# Mutating an antibody Fv against a bacterial HIT domain-containing protein

The starting design is an antibody Fv that sits against a bacterial HIT domain-containing protein, using both its heavy chain (HC) and light chain (LC).

Starting design: VH: QVQLVQSGAEVKKPGASVKVSCKASGYLQYNPFSHWVRQAPGQGLEWMGYINLYKDETKYNEKFRGKATMTSDTSASTAYMELSSLRSDDTAVYYCARNLLTSIVLGYWGQGTTVTVSS VL: DIVMTQSPSTLSASVGDRVTITCKASQDISDNLAWYQQKPGKAPKLLISDADFLQSGVPSRFSGSGSGTEFTLTISSLQPDDFATYFCQQLYSSPYTFGQGTKLEIK

Target: MDCIFCKIIANEIPSTKVFDSERLIVIEDISAQAPTHLLVIPKKHYDSILDCDDDLFMTEAIAAARELSKKYKVDEKGFRLVINTNEEGGQTVFHLHMHIIGGRQLTGQMG

Predicted structure:
């Protein structure tokens, strides 16, 4: 099965790209679970965080998340950063990605 | 634009088998969990299991272990579910469903395939 | 297996009414609950994910609440299009079981 995020990075499948750098892209989630739901995606394919050997990815991902939280106006009221890993972690696309979720009251439950 | 299209209705005799297909269009082919859900006449929904199309792994509800076999042809964007040793109580509508891209919730549903088992 | 119990099994109501459907899980499922609408002869349609998140294209009169073991689906002002059967589903652990359904009928 082909990776949808690799195809999006290669511009083979359309997306709403809201940030684009040498190392990563950020897109709007087409199946959003919150009013603000963004995906921070490394351009290099890693199946999950367990496979990511690029320490600079997380540094740049966090910096992008801070910038975008202000752009989407979730910085003051709050947002959540989530990396799901494998089936019980809720991972459904096996290309590493970090969710930015905000724009509504999020539950206090963690799993 | 995007949809799941299932194969047509089937009428079978007890002891036969049936293979239902579910073809995904557009970006749905990249949503990796293809679920199957059964609904007997006048009854509720029963989760039968899924196939993870990315990892080529299956998970079955124990109730359907040995009854249902889930497979796929990813080059054709099609998932299959085969029911073996059909009995009259296998008469139901069988739905395929796909997760939302980044959530396990069943966001997309096929139109259903009616399987009728009668002597 | 996690048992999902819906109440009531059948609910009669009039256009304009506020209705509430309840779903109870046999164990704590956090917010891992979805609500579906099904009309006769049609496939289910996803309404709400994660107990309270309304899906795109679903009218704002629908809302969900709850966590842990008790969940509700509320329709604030019934419309003719809302007469259907409603199902909850837990997505906490396999098998991902559904409630038995609640049929919402015109009074």
């Amino acid at each position: 099965m082909d990776c949808i995020f690799c195809k999006i990075i290669a511009n083979e499948i359309p997306s709403t790209k809201v940030f684009d750098s040498e190392r990563l892209i950020v897109i709007e989630d087409i199946s959003a679970q919150a009013p603000t739901h963004l995906l921070v995606i490394p351009k290099k394919h890693y199946d999950s965080i367990l496979d990511c050997d690029d320490d600079l990815f997380m540094t740049e991902a966090i910096a992008a998340a801070r910038e975008l939280s202000k752009k989407y106006k979730v910085d003051e009221k709050g947002f959540r950063l989530v990396i799901n890993t494998n089936e019980e972690g809720g991972q459904t696309v096996f290309h590493l990605h970090m969710h930015i979720i905000g724009g509504r009251q999020l539950t206090g439950q963690m799993g | 634009q995007v949809q799941l299209v299932q194969s047509g209705a089937e009428v079978k005799k007890p002891g036969a088998s049936v293979k239902v297909s579910c073809k995904a269009s557009g970006y749905l082919q990249y949503n990796p969990f293809s679920h199957w859900v059964r609904q007997a006449p006048g009854q509720g929904l029963e989760w039968m299991g899924y196939i993870n199309l990315y990892k080529d792994e299956t998970k079955y509800n124990e109730k359907f272990r040995g009854k249902a076999t889930m497979t796929s042809d990813t080059s054709a964007s099609t998932a299959y579910m085969e029911l073996s040793s059909l009995r009259s109580d296998d008469t139901a509508v069988y739905y395929c469903a796909r997760n939302l891209l980044t959530s396990i919730v069943l966001g997309y549903w096929g139109q259903g395939t009616t399987v009728t088992v009668s002597s | 297996d996690i048992v999902m119990t819906q109440s009531p099994s059948t609910l009669s109501a009039s256009v304009g009414d506020r209705v509430t459907i309840t779903c109870k899980a046999s164990q704590d499922i956090s917010d891992n609950l979805a609500w579906y609408q099904q009309k006769p002869g049609k496939a289910p349609k996803l309404l709400i994910s994660d107990a309270d998140f309304l899906q795109s294209g679903v009218p704002s009169r629908f809302s969900g609440s709850g966590s842990g073991t008790e969940f509700t689906l509320t329709i604030s002002s019934l419309q003719p299009d809302d007469f259907a059967t409603y199902f909850c589903q837990q997505l906490y652990s396999s098998p991902y079981t559904f409630g038995q359904g609640t049929k919402l009928e015109i009074k």

Every complex here is a computed model, and every binding outcome is predicted rather than measured. Numbering is sequential along each chain; binder residues carry HC or LC, and unprefixed residues are the target's.

In the third heavy-chain loop, HC Leu101 lies against target Ile4 and Val93, while HC Thr102 hydrogen-bonds to Asp29 and reaches Leu39 and His99. HC Tyr30 covers the target's N-terminal region, and the second heavy-chain loop meets Phe94 and Glu87. The light chain makes largely polar contacts with Gln33 and the target's C-terminal stretch.

## LC Ser30Asp

LC Ser30 hydrogen-bonds to target Gln109 and the Gly111 backbone. With aspartate, computed binding is about the same. The new side chain keeps the Gln109 bond and rests against Gly111. The starting design remains the incumbent, the best so far.

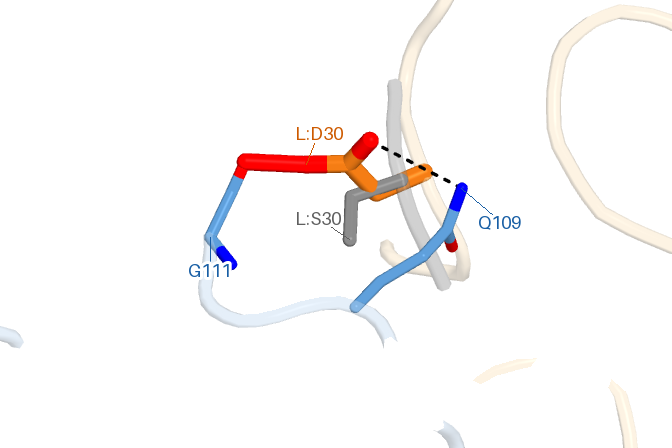
LC Ser30Asp beside target Gln109 and Gly111, with the old side chain gray, the new one orange and target residues blue. Here and below, any dashes link polar atoms that lie close in one sampled model; some don't hold up in repeat predictions, and the text doesn't count them.

## HC Leu100Gln

HC Leu100 touches target Ser31. Glutamine leaves computed binding essentially level and is not kept. It retains that contact and adds a hydrogen bond to Gln33, which may only repay the cost of taking an amide out of water.

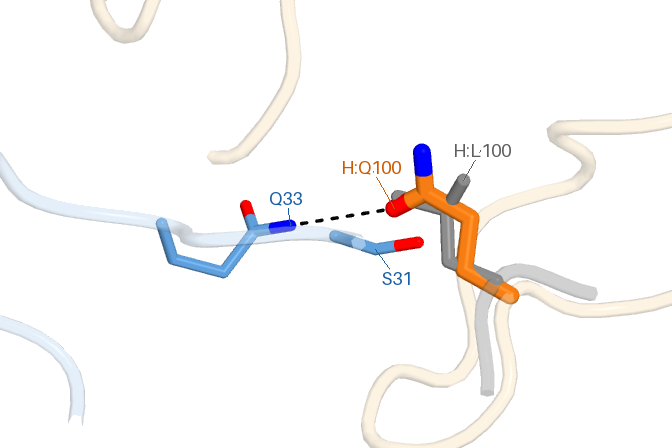
HC Leu100Gln with target Ser31 and Gln33.

## HC Lys59His

HC Lys59 forms a salt bridge with target Glu87. Computed binding hardly moves in this mutant, so the incumbent stays. Histidine has no lasting target contact, while HC Ile104 gains one with Gly90. The bridge appears dispensable.

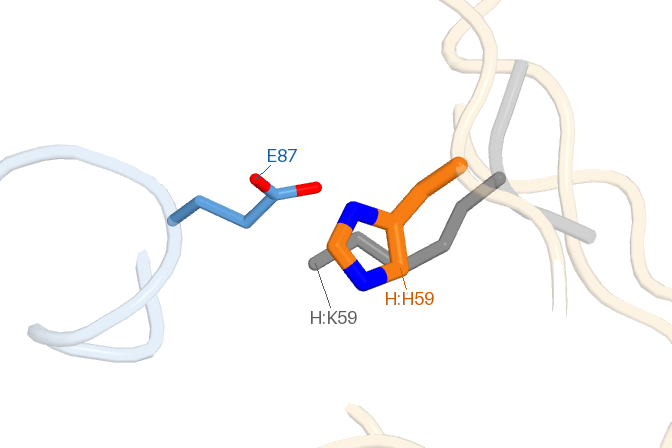
HC Lys59His with target Glu87.

## HC Tyr50Glu

HC Tyr50 hydrogen-bonds to target Glu87. On changing it to glutamate, computed binding holds roughly steady, and the mutation is set aside. The bond disappears without replacement, suggesting that it contributes little.

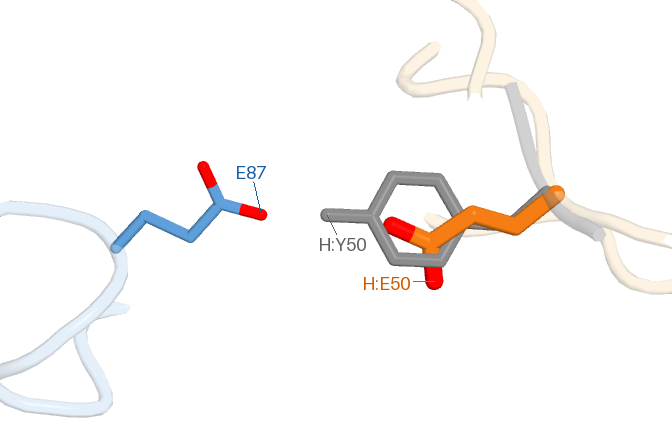
HC Tyr50Glu with target Glu87.

## HC Lys59Glu + HC Asn99Ser

HC Lys59 pairs with target Glu87, and HC Asn99 grazes Thr92. Computed binding goes down, and both mutations are dropped. Neither new residue holds a target contact, and HC Pro32 loses Met1. Since histidine also broke the salt bridge without penalty, repulsion from Glu87 or the loss of HC Asn99 is a likelier cause.

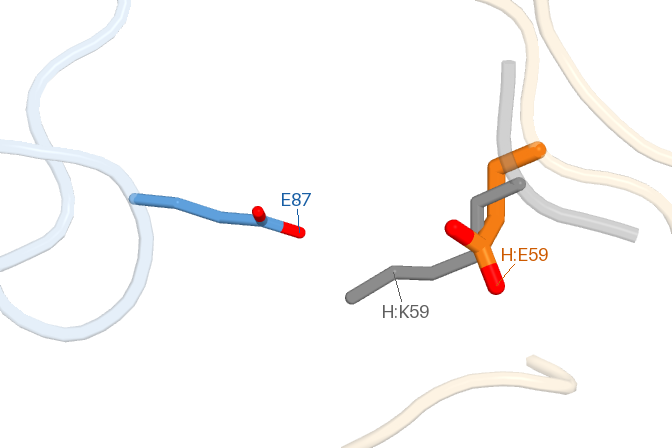
HC Lys59Glu with target Glu87.

## HC Pro32Asn + HC Lys55Arg

HC Pro32 rests on target Met1 and Thr92, and HC Lys55 on Phe94. Computed binding goes up, making this mutant the incumbent.

The asparagine hydrogen-bonds to the Thr92 backbone, which proline's side chain cannot do. The arginine stays on Phe94 and adds a hydrogen bond to Asn86. Elsewhere, HC Tyr27 shifts from Ile30 to Ile13, HC Ile104 meets Gly90, and HC Tyr54 loses its bond to Asp47. The new hydrogen bonds plausibly help, but neither mutation is tested alone.

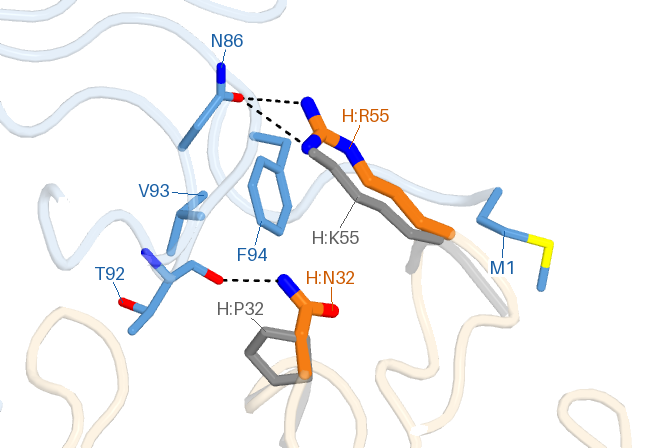
HC Pro32Asn + HC Lys55Arg with target Met1, Asn86, Thr92 and Phe94.

## HC Tyr27Trp

HC Tyr27 now lies against target Ile13 and Pro14. With tryptophan, computed binding goes up, and the mutation is carried forward.

The larger ring settles on Ile4 and Ile30, probably covering these hydrophobic side chains well. The third heavy-chain loop also adjusts: HC Tyr108 and the HC Leu101 backbone gain hydrogen bonds to Ser31, while contacts with Val93 and Gly90 lapse. Part of the benefit may therefore be indirect.

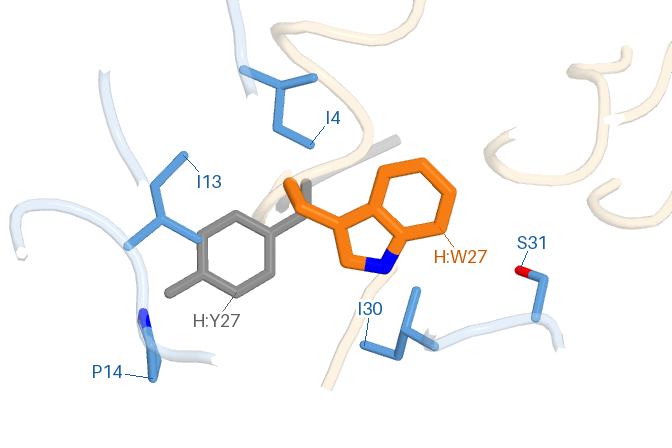
HC Tyr27Trp with target Ile4, Ile13, Pro14 and Ile30.

## HC Thr102Gly + LC Tyr96Lys

HC Thr102 bonds to target Asp29 and fits against Leu39 and His99; LC Tyr96 only brushes Glu87. Computed binding goes down sharply, and the incumbent stands.

Glycine keeps only glancing contacts, lysine makes no steady one, and the hydrogen bonds from HC Asn32 to Thr92 and HC Leu101 to Ser31 are lost. Removing threonine probably empties a well-fitted site and loosens the loop, although the light-chain mutation may share the blame.

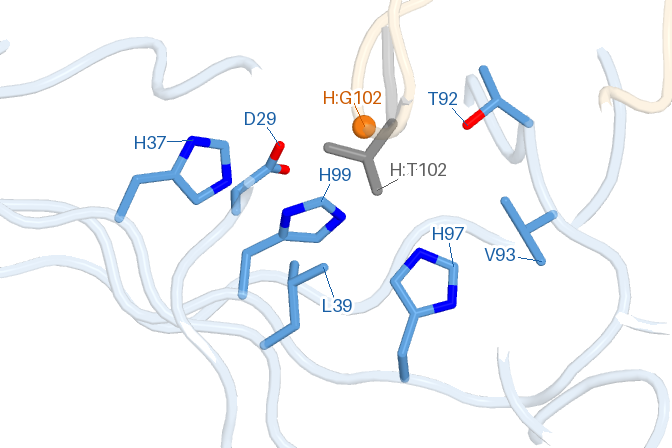
HC Thr102Gly with target Asp29, Leu39, Thr92 and His99.

## HC Ser103Met + LC Ser49Asn

HC Ser103 makes a backbone hydrogen bond to target Thr92, and the framework residue LC Ser49 bonds to Gln33. Computed binding goes up for the pair, and both join the incumbent.

Methionine gives up the Thr92 bond and lies along Gln33, while asparagine maintains a hydrogen bond to that same glutamine. Enclosing Gln33 more fully may outweigh the losses, which include the recently gained bonds to Ser31. The mutations' separate shares are unknown.

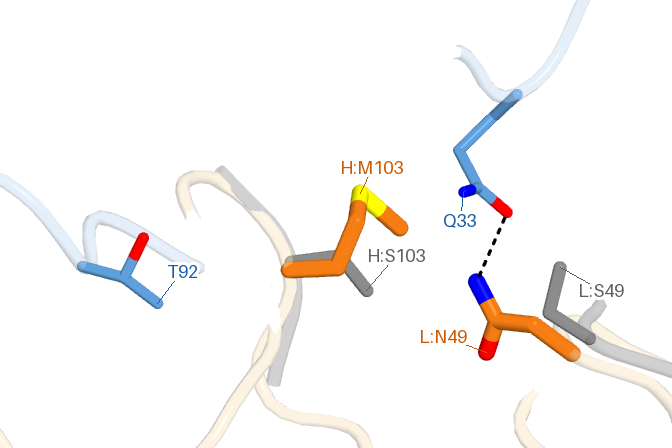
HC Ser103Met + LC Ser49Asn with target Gln33 and Thr92.

## LC Phe53Ala

LC Phe53 spans target Gln33, Ala34 and Arg104. Trimming it to alanine makes little difference to computed binding, and phenylalanine stays. Alanine reaches only Gln33, but gains elsewhere, including a backbone hydrogen bond from HC Thr102 to Thr92, may compensate.

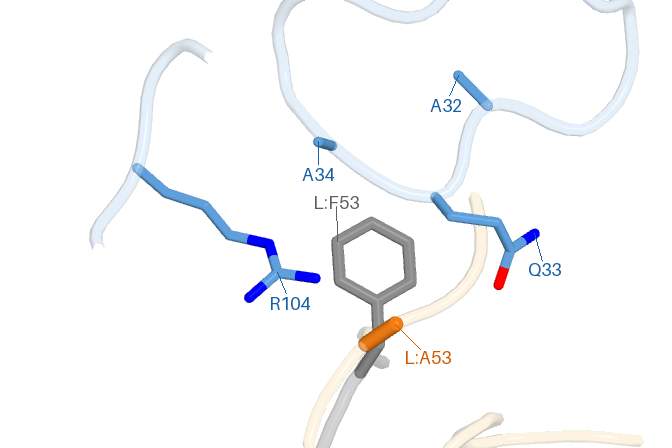
LC Phe53Ala with target Ala32, Gln33, Ala34 and Arg104.

## HC Tyr30Met + HC Leu101Tyr

HC Tyr30 covers target Asp2, Ile4, Lys7 and Ile13. HC Leu101 touches Ile4 and Ile30, with a backbone hydrogen bond to Thr92. Computed binding goes down, so neither mutation is kept.

Both replacements preserve those contacts, and the new tyrosine also reaches Phe5 and Asp29. The contacts alone do not explain the decline; crowding by the new ring or poorer coverage by methionine could contribute.

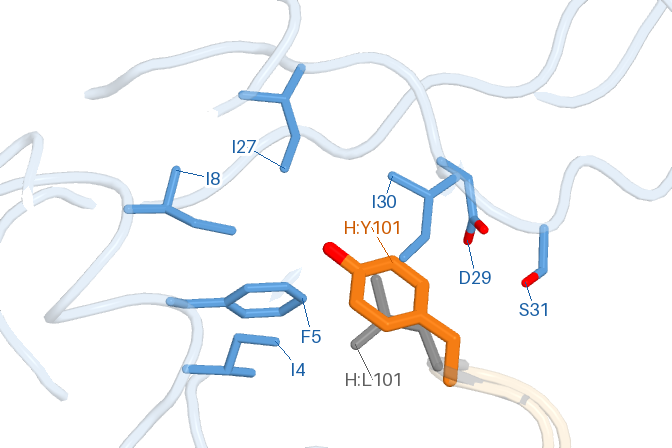
HC Leu101Tyr with target Ile4, Phe5, Asp29 and Ile30.

## HC Leu101Thr + LC Asn49Asp

HC Leu101 sits on target Ile4 and Ile30, while LC Asn49 bonds to Gln33. Here computed binding goes down by a large margin, and the pair is discarded.

Threonine keeps Ile4 and the backbone bond but loses Ile30. Aspartate scarcely meets Gln33, and LC Gln55 also loses its bond to that residue. Reduced hydrophobic coverage and a disrupted polar network are both plausible causes.

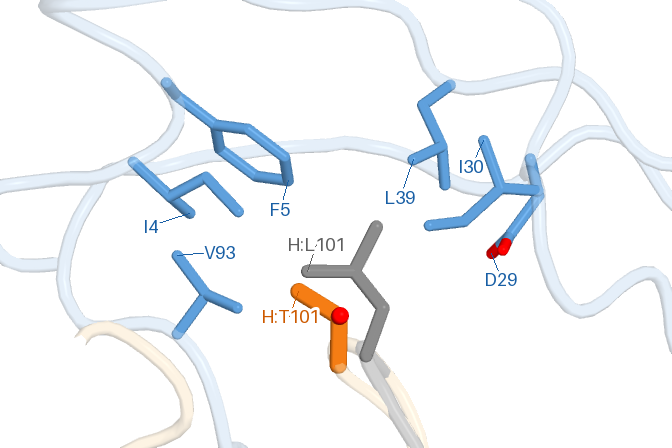
HC Leu101Thr with target Ile4, Phe5, Asp29 and Ile30.

## HC Leu101Phe

HC Leu101, against target Ile4 and Ile30, now changes alone. Computed binding goes down, and leucine is retained. Like tyrosine, phenylalanine adds contacts with Phe5 and Asp29; meanwhile HC Asn32 loses Phe94. An aromatic ring may strain the fit or shield charged Asp29 from water, so touching more of the target need not help.

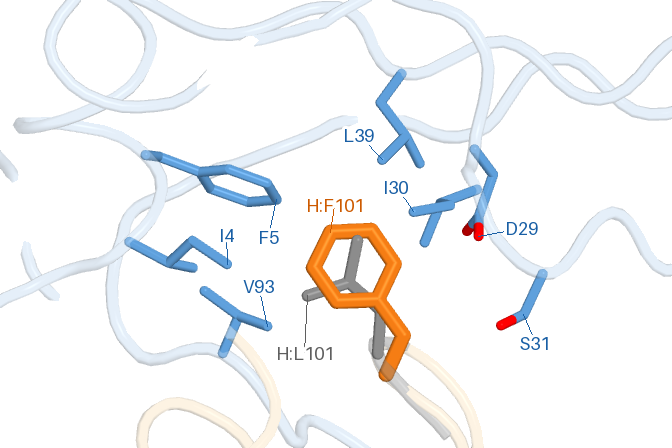
HC Leu101Phe with target Ile4, Phe5, Asp29 and Ile30.

## HC Asn31Ser + LC Ser30Asp

HC Asn31 skims target Met1, and LC Ser30 bonds to Gln109 and the Gly111 backbone. Computed binding is nearly unchanged, leaving the incumbent in place. The new serine stays peripheral, while aspartate touches Gln109 and keeps the Gly111 bond, consistent with its earlier neutral result.

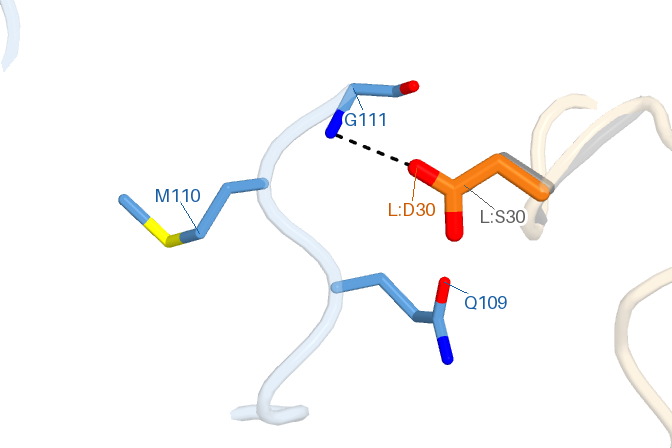
LC Ser30Asp with target Gln109, Met110 and Gly111.

## HC Asn52His + HC Tyr108Phe

HC Asn52 lightly touches target Phe94, as HC Tyr108 does Ser31. In this mutant computed binding goes down, and the incumbent holds.

Histidine presses against Phe94, but HC Asn32 and HC Phe33 lose that ring, and HC Leu53 loses Met1. Histidine may displace better-placed neighbors. The new phenylalanine still only grazes Ser31, though its missing hydroxyl could also matter.

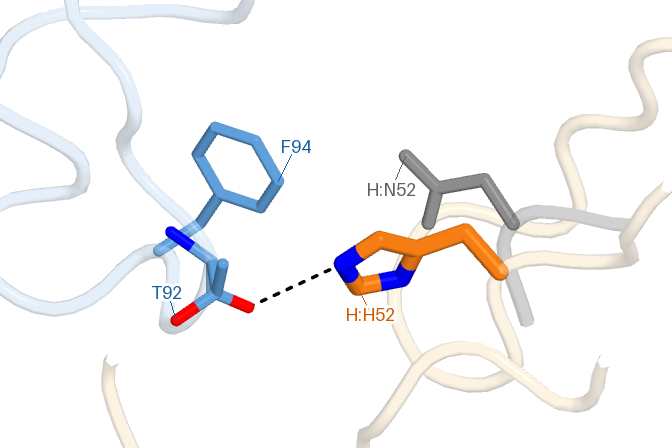
HC Asn52His with target Thr92 and Phe94.

## The final design

The best design carries HC Tyr27Trp + HC Pro32Asn + HC Lys55Arg + HC Ser103Met + LC Ser49Asn. Its computed binding is far above the starting design's, and its interface is predicted with confidence.

Final design: VH: QVQLVQSGAEVKKPGASVKVSCKASGWLQYNNFSHWVRQAPGQGLEWMGYINLYRDETKYNEKFRGKATMTSDTSASTAYMELSSLRSDDTAVYYCARNLLTMIVLGYWGQGTTVTVSS VL: DIVMTQSPSTLSASVGDRVTITCKASQDISDNLAWYQQKPGKAPKLLINDADFLQSGVPSRFSGSGSGTEFTLTISSLQPDDFATYFCQQLYSSPYTFGQGTKLEIK

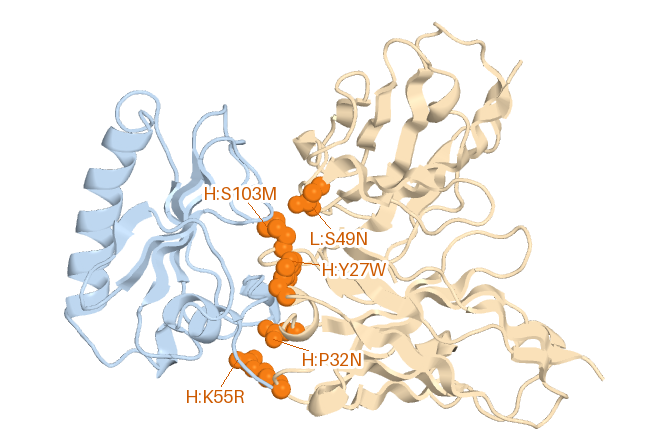
The final complex, with the target pale blue, the binder pale orange and side chains that differ from the start as orange spheres.

## What this target wants

The predictions favor well-sized hydrophobic groups over target Ile4 and Ile30: tryptophan at HC 27 and leucine at HC 101. Evidence from paired mutations supports a small hydrogen-bonding threonine at HC 102 beside Asp29, and hydrogen-bond donors around Phe94, with HC Asn32 reaching the Thr92 backbone and HC Arg55 reaching Asn86. At Gln33, the favored pairing is a flexible nonpolar methionine at HC 103 with a neutral amide at LC 49.

The substitutions tried at HC 50, HC 100, LC 30 and LC 53 barely affect computed binding. The predictions argue against aromatic rings at HC 101. Less specifically, they disfavor combinations that shrink HC 101 or HC 102, enlarge HC 52, or put an acidic side chain at HC 59 or LC 49.